Client: The target is a CheW-like domain-containing protein from Pseudomonadota: MSQLLLLAKVAGRRCAFRAEDVQSVIETTTITPVPLAPSHVAGLSALRSQALTVIDCRKAIGCKDAQDGVEPDLRAAVVSVDGHSYALLVDQVEDVTEASSEPQAIPGGFGKAWSRVAHGMVETGSGPVLLLKTNTIVEGPSQSRAKAA

The starting design is a 92-residue minibinder: DSLPVSIFKALLHIGSMGVPKGEPRKKLIRILFFILYTFVKRNAITKEDADEMIKELSDFVNQPDVKEVLEENPELQKAADDIFALLREKRQ

This is the structural model for those sequences.
């Protein structure tokens, strides 16, 4: 099967998003914080005429192992979930590559935070990556459930 | 959507996201209404933008969880009413 993945480093791990879920990769601009927003929401940014809800993927995953002080990439992945547009902040946006396997079970030891947000492990030409659930990322660290339309 | 409408919608969406009920949700709605009012007051918006913002705000205040908060907190209902009034002024 030949599915395209956008590779990214997220909270120190090699991850991927399905390329079909990514509308574009943009350079981020000023992020305007929204006071009292959910903790994984960094704020708002804009792309031309489109406001983007900016998601801090480290906080959205909720893993406590992430190193403090690591600056996010200047580039962000833009996704649309349920008619809302988001900019996903990651440690580093990398290249697009082909998946060489279907998602497989995640090895033990990754923890509940990663198990919640990942479809599974996917092989690529540069090694295995965690394939992330885009909708679960934007929801944040609460229990996954169907989002109202 | 124009950029002003897109920003308005995104702010309301943040208000709909999973925040614990009770005091946290009340506080989020309070600050969002302050931000929305200030945004509408300070920006040039067209009649068409104002019409769309009225629709979006109306949908938001009628969401069950939001409606409950507004019914219990008259000052927040007044804040919502003030945004509607300002939008109606802008659409003249």
């Amino acid at each position: 099967m030949s599915q395209l993945l956008l590779l990214a480093k997220v909270a120190g791990r090699r991850c991927a998003f399905r390329a079909e879920d990514v509308q574009s990769v943009i350079e981020t601009t000023t992020i305007t914080p929204v006071p009292l927003a959910p903790s994984h929401v960094a704020g708002l940014s804009a792309l031309r005429s489109q406001a983007l809800t900016v998601i801090d993927c480290r906080k959205a995953i909720g893993c406590k192992d992430a190193q403090d002080g690591v600056e996010p990439d200047l580039r962000a992945a833009v996704v649309s979930v349920d008619g809302h547009s988001y900019a996903l902040l990651v440690d580093q946006v990398e290249d697009v590559t082909e998946a060489s396997s279907e998602p497989q079970a995640i090895p033990g030891g990754f923890g509940k935070a990663w198990s919640r947000v990942a479809h599974g492990m996917v092989e690529t030409g540069s090694g295995p990556v965690l394939l992330l659930k885009t909708n679960t990322i934007v929801e944040g660290p609460s229990q996954s459930r169907a989002k109202a339309a | 959507d124009s950029l002003p409408v897109s920003i308005f919608k995104a702010l309301l969406h943040i208000g709909s996201m999973g925040v614990p009920k009770g005091e946290p949700r009340k506080k989020l709605i309070r600050i969002l209404f302050f931000i929305l009012y200030t945004f509408v007051k300070r920006n040039a918006i067209t009649k068409e933008d104002a019409d769309e913002m009225i629709k979006e705000l109306s949908d938001f205040v009628n969401q069950p969880d939001v409606k409950e908060v507004l019914e219990e907190n008259p000052e927040l209902q007044k804040a919502a009413d003030d945004i509607f009034a300002l939008l109606r002024e802008k659409r003249q």

How does it sit?

Consultant: Its first helix supplies most of the interface. Leu11 and Ile14 cover a hydrophobic patch around target Val34 and Leu44. Ser6 hydrogen-bonds to the backbone of target Ala51, and His13 to target His84 and Tyr86. Met17, in the following loop, meets target Val41, while the second helix rests against target Pro35 and Leu36. All structures and binding changes here are computed predictions, not measurements.

Client: Do L11W and L28M loosen the binder's hold?

Consultant: Yes, the predicted hold is much weaker. Trp11 still meets target Val34 and Leu44, and Met28 keeps target Leu36. Tryptophan may be too bulky, but the contacts don't explain the loss.

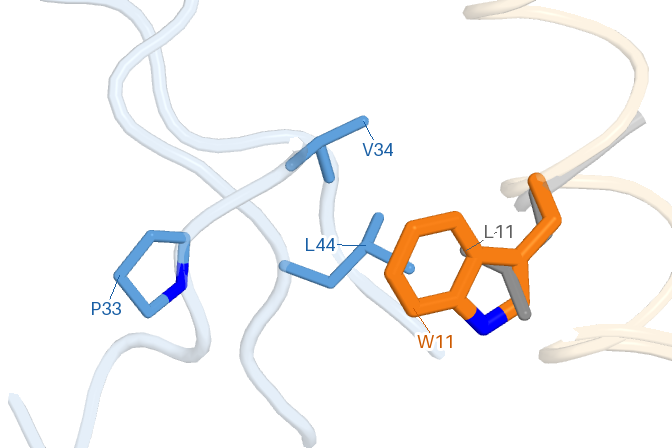
L11W beside target Val34 and Leu44, with the old side chain gray, the new one orange and target residues blue. These views use one predicted model apiece and draw its polar contacts as dashes; the discussion ignores those that don't recur across predictions.

Client: Does A10V with I14H improve binding, or is it a liability?

Consultant: It's a severe predicted liability. Ala10 only grazes the target, while Ile14 nestles among target Val34, Ala37, Val41, Leu44 and Thr53. The mutant has no reliable placement, possibly because polar histidine suits that greasy patch poorly.

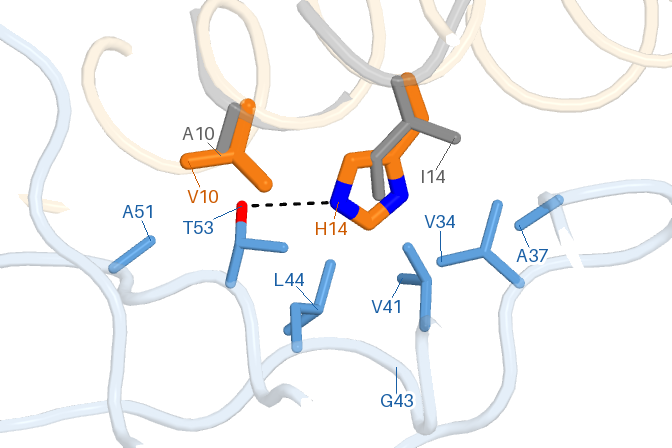
I14H and A10V near target Val34, Ala37, Val41 and Leu44.

Client: Should I expect D1S and P24E to boost binding?

Consultant: Yes, a boost is predicted, and both enter the working design. Ser1 brushes target Ser49 as aspartate does, and position 24, in the second helix, has no lasting contact either way. Elsewhere, Met17 replaces Val19 against target Pro38, and Ile35 gains target Pro35, suggesting an indirect effect.

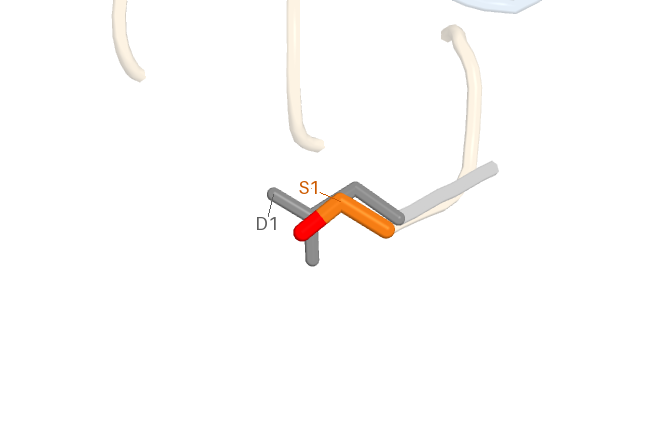
D1S, with no target residue close enough to draw.

Client: Is binding enhanced by S6H with I14Y?

Consultant: No, predicted binding is greatly diminished, and the mutant cannot be placed with confidence. Larger rings might disrupt Ser6's hydrogen bond to target Ala51 or overfill Ile14's site.

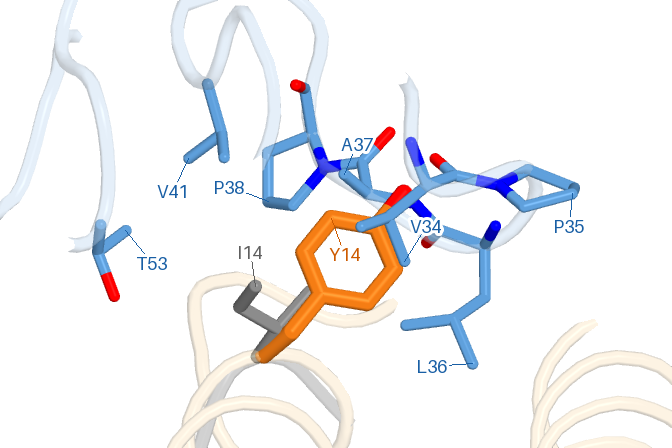
I14Y laid onto the earlier design's pose, near target Val34, Ala37 and Val41.

Client: Would I7F with A10L bind less well than the working design?

Consultant: Yes, far weaker binding is predicted. Ile7 and Ala10, on the first helix, skim target Leu44 and Ala51. Enlarging both leaves no dependable pose, so light contact may not mean spare room.

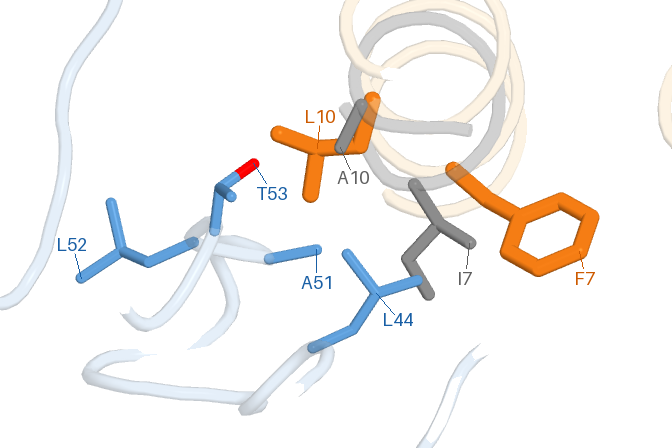
A10L and I7F near target Leu44, Ala51 and Thr53.

Client: Does R30E reduce the hold?

Consultant: Yes, the modelled hold is reduced. Neither side chain at this second-helix position keeps contact with the target. The charge reversal might disturb the binder's fold or longer-range electrostatics.

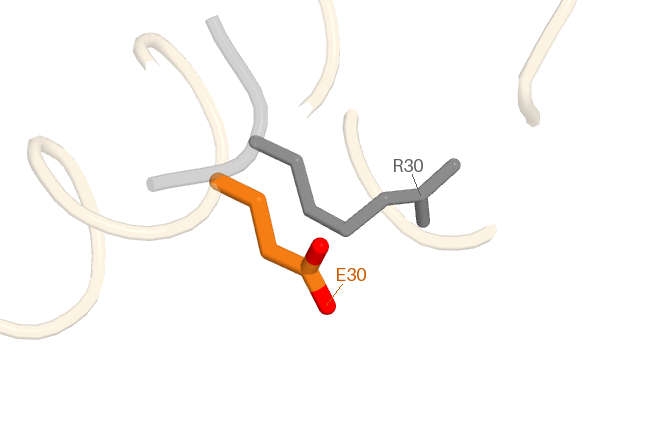
R30E, with no target residue within drawing distance.

Client: Is I35F an improvement or a liability?

Consultant: A major liability, by prediction. Both side chains lie against target Pro35, so the ring's shape may fit less well there.

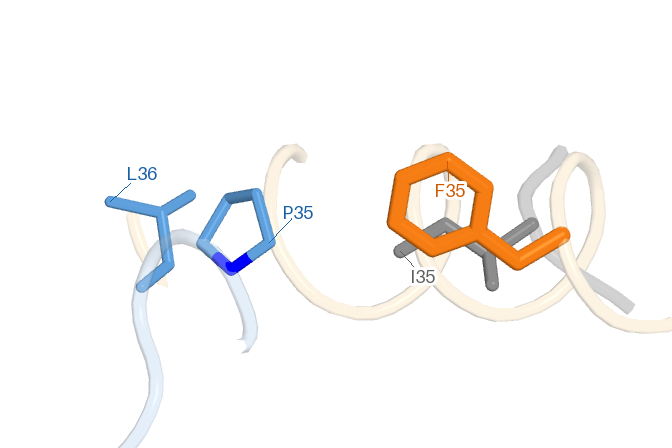
I35F beside target Pro35 and Leu36.

Client: Should I expect a boost from H13L and M17L?

Consultant: No, expect a steep decline. Leu13 touches target His84 but cannot form histidine's hydrogen bonds. Leu17 only skims target Pro38 and Val41, where methionine sits snugly, and Ile35 loses target Pro35. Either edit could be responsible.

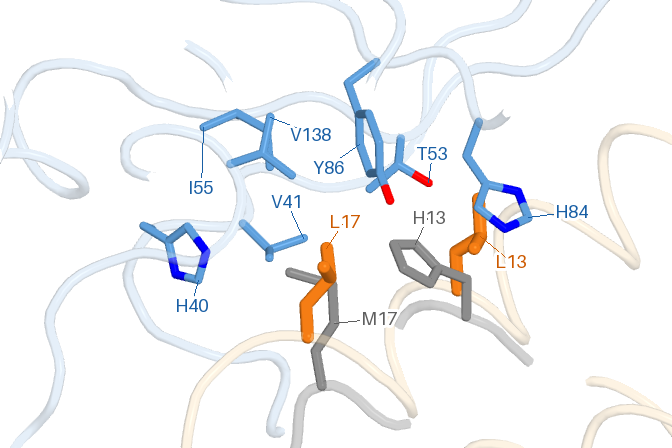
M17L and H13L near target Val41, His84 and Tyr86.

Client: Do H13Q and I31M enhance binding?

Consultant: No, computed binding is diminished. Gln13 keeps the hydrogen bond to target His84 but loses target Tyr86. Met31 keeps target Leu36 and adds target Pro35, which Ile35 loses, while Met17 leaves target Pro38. Histidine's ring may bridge the target's aromatic pair better.

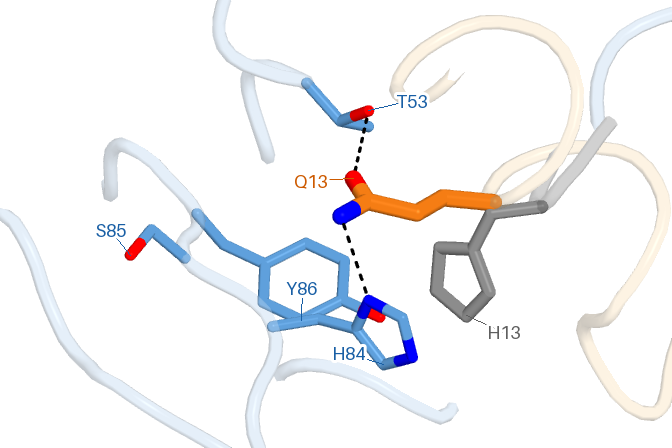
H13Q near target His84 and Tyr86.

Client: Is the L32I mutant predicted to bind less well than the working design?

Consultant: No, comparable binding is predicted, and the working design stays. Leu32 rests on target Leu36, whereas Ile32 merely brushes target Val34. Met17 and Ile35 also lose their target proline contacts, apparently at little cost.

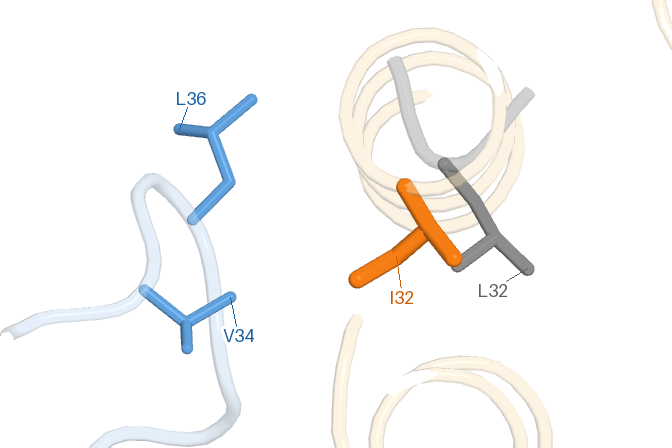
L32I beside target Val34 and Leu36.

Client: Do S1D and I7L weaken the hold?

Consultant: Yes, the predicted hold weakens. The restored Asp1 still grazes target Ser49. Leu7 settles against target Ala51, but Ser6 loses its packing there, and Met17 and Ile35 leave the target prolines. Leucine may nudge the helix aside, though its effect isn't isolated.

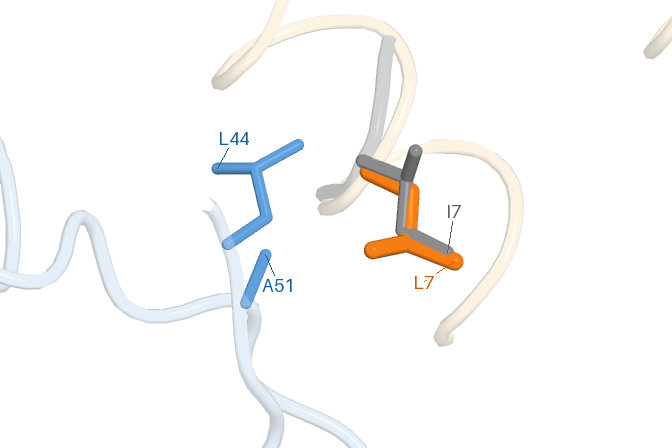
I7L near target Leu44 and Ala51.

Client: Do V19H and E72K help or hurt?

Consultant: They improve predicted binding, and both join the working design. Neither loop position 19 nor position 72, in the fourth helix, steadily touches the target before or after. However, target Arg145 now hydrogen-bonds to the backbones of binder Ile14 and Met17 and meets binder Leu28, while Ile14 loses target Val41. The gain looks indirect, perhaps from backbone carbonyls becoming better placed for arginine.

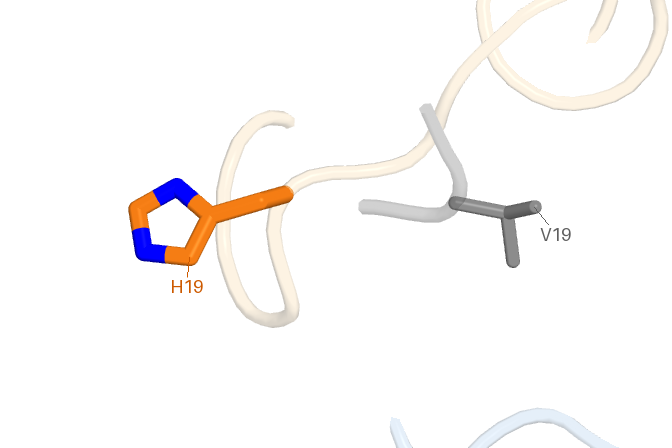
V19H, with the old binder laid onto the new pose and no target residue close enough to draw.

Client: Should I expect I35F to boost binding on this background?

Consultant: No, expect a large decline again. Phe35 retains target Pro35, but the hydrogen bonds to target Arg145 disappear, as does Ser6's packing against target Ala51. The extra bulk may shift the binder.

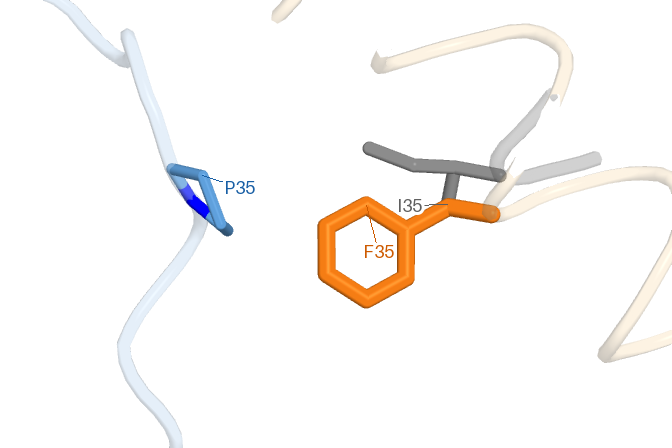
I35F beside target Pro35.

Client: Is binding enhanced by L11F?

Consultant: No, it is sharply diminished in the prediction. Phe11 keeps target Val34 and Leu44, while Ala10 gains target Leu44 and Ser6 loses packing against target Ala51. As with the tryptophan mutant, an aromatic ring may distort the fit.

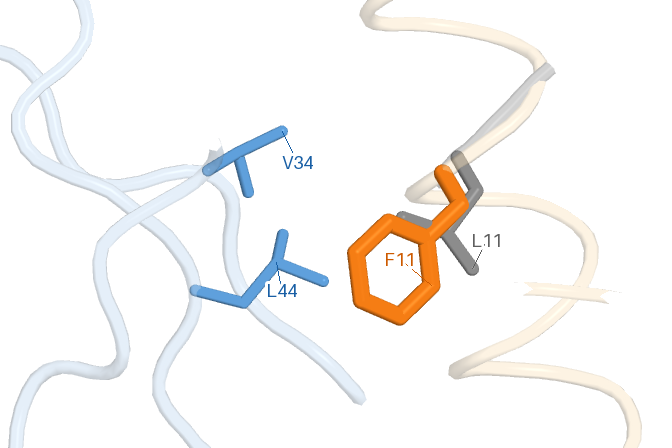
L11F beside target Val34 and Leu44.

Client: Would the G15Y mutant bind less well?

Consultant: No, better binding is predicted, and the edit is kept. Gly15, in the first helix, scarcely reaches target Arg145. Tyr15 lies against target Val34 and Pro35 and hydrogen-bonds to that proline's backbone. It probably fills vacant space, covering hydrophobic surface while adding a polar anchor.

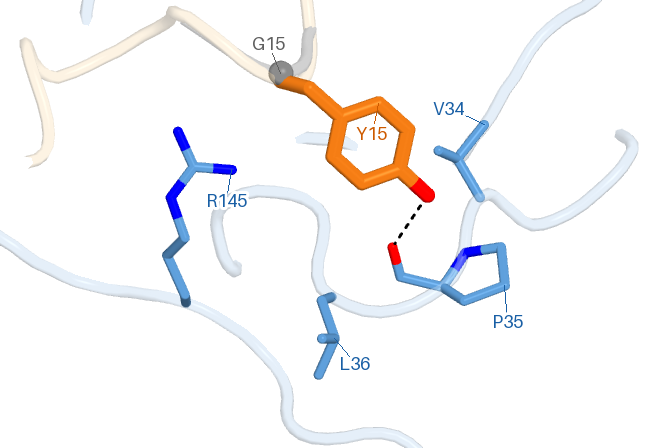
G15Y near target Val34, Pro35 and Arg145.

Client: Do M17Q and I35Q reduce the hold?

Consultant: Yes, the computed hold drops greatly. Gln17 gives up target Pro38 and Val41 for a hydrogen bond to the backbone of target Val138, and the bonds to target Arg145 vanish. Gln35 still meets target Pro35. Polar amides probably suit these hydrophobic surfaces poorly.

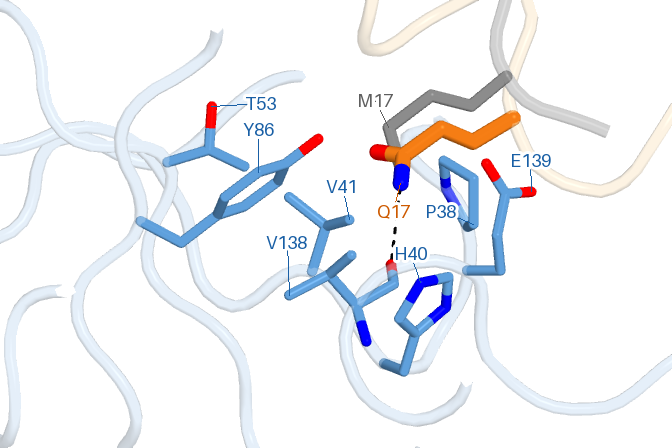
M17Q near target Pro38, Val41 and Val138.

Client: Is L11A with K27E an improvement or a liability?

Consultant: It's a predicted liability. Ala11 loses target Val34 and Leu44 and only grazes target Leu36. In the second helix, Lys27 leans on that same Leu36, whereas Glu27 has no stable contact. Both replacements may be too short.

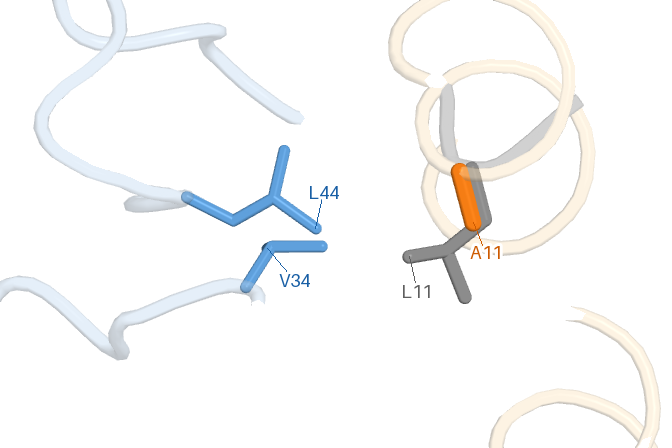
L11A beside target Val34 and Leu44.

Client: Which design comes out best?

Consultant: The one carrying D1S, G15Y, V19H, P24E and E72K. Its interface is confidently modelled, and it is predicted to bind far better than the start.

Its sequence is: SSLPVSIFKALLHIYSMGHPKGEERKKLIRILFFILYTFVKRNAITKEDADEMIKELSDFVNQPDVKEVLEKNPELQKAADDIFALLREKRQ

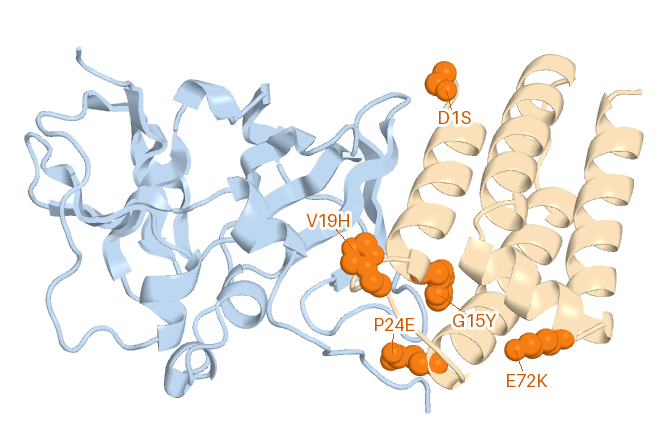
The final complex, with the target pale blue, the binder pale orange and side chains changed from the start as orange spheres.

Client: What does this target want from a binder?

Consultant: The predictions favor aliphatic Leu11 and Ile14 over target Val34 and Leu44, with Tyr15 alongside, bonding to the backbone of target Pro35. They favor small, polar Ser6 at target Ala51, His13 bridging target His84 and Tyr86, and flexible, hydrophobic Met17 on target Pro38 and Val41. Binder backbone at 14 and 17 should stay accessible to target Arg145, while Lys27, Leu28, Ile31 and Ile35 lay their hydrocarbon portions along target Pro35 and Leu36.

They disfavor phenylalanine at binder positions 11 and 35, and glutamate at 30. Less certainly, because those edits come paired, they argue against enlarging 6, 7 and 10, shrinking 11, putting rings at 14, or replacing His13 and Met17.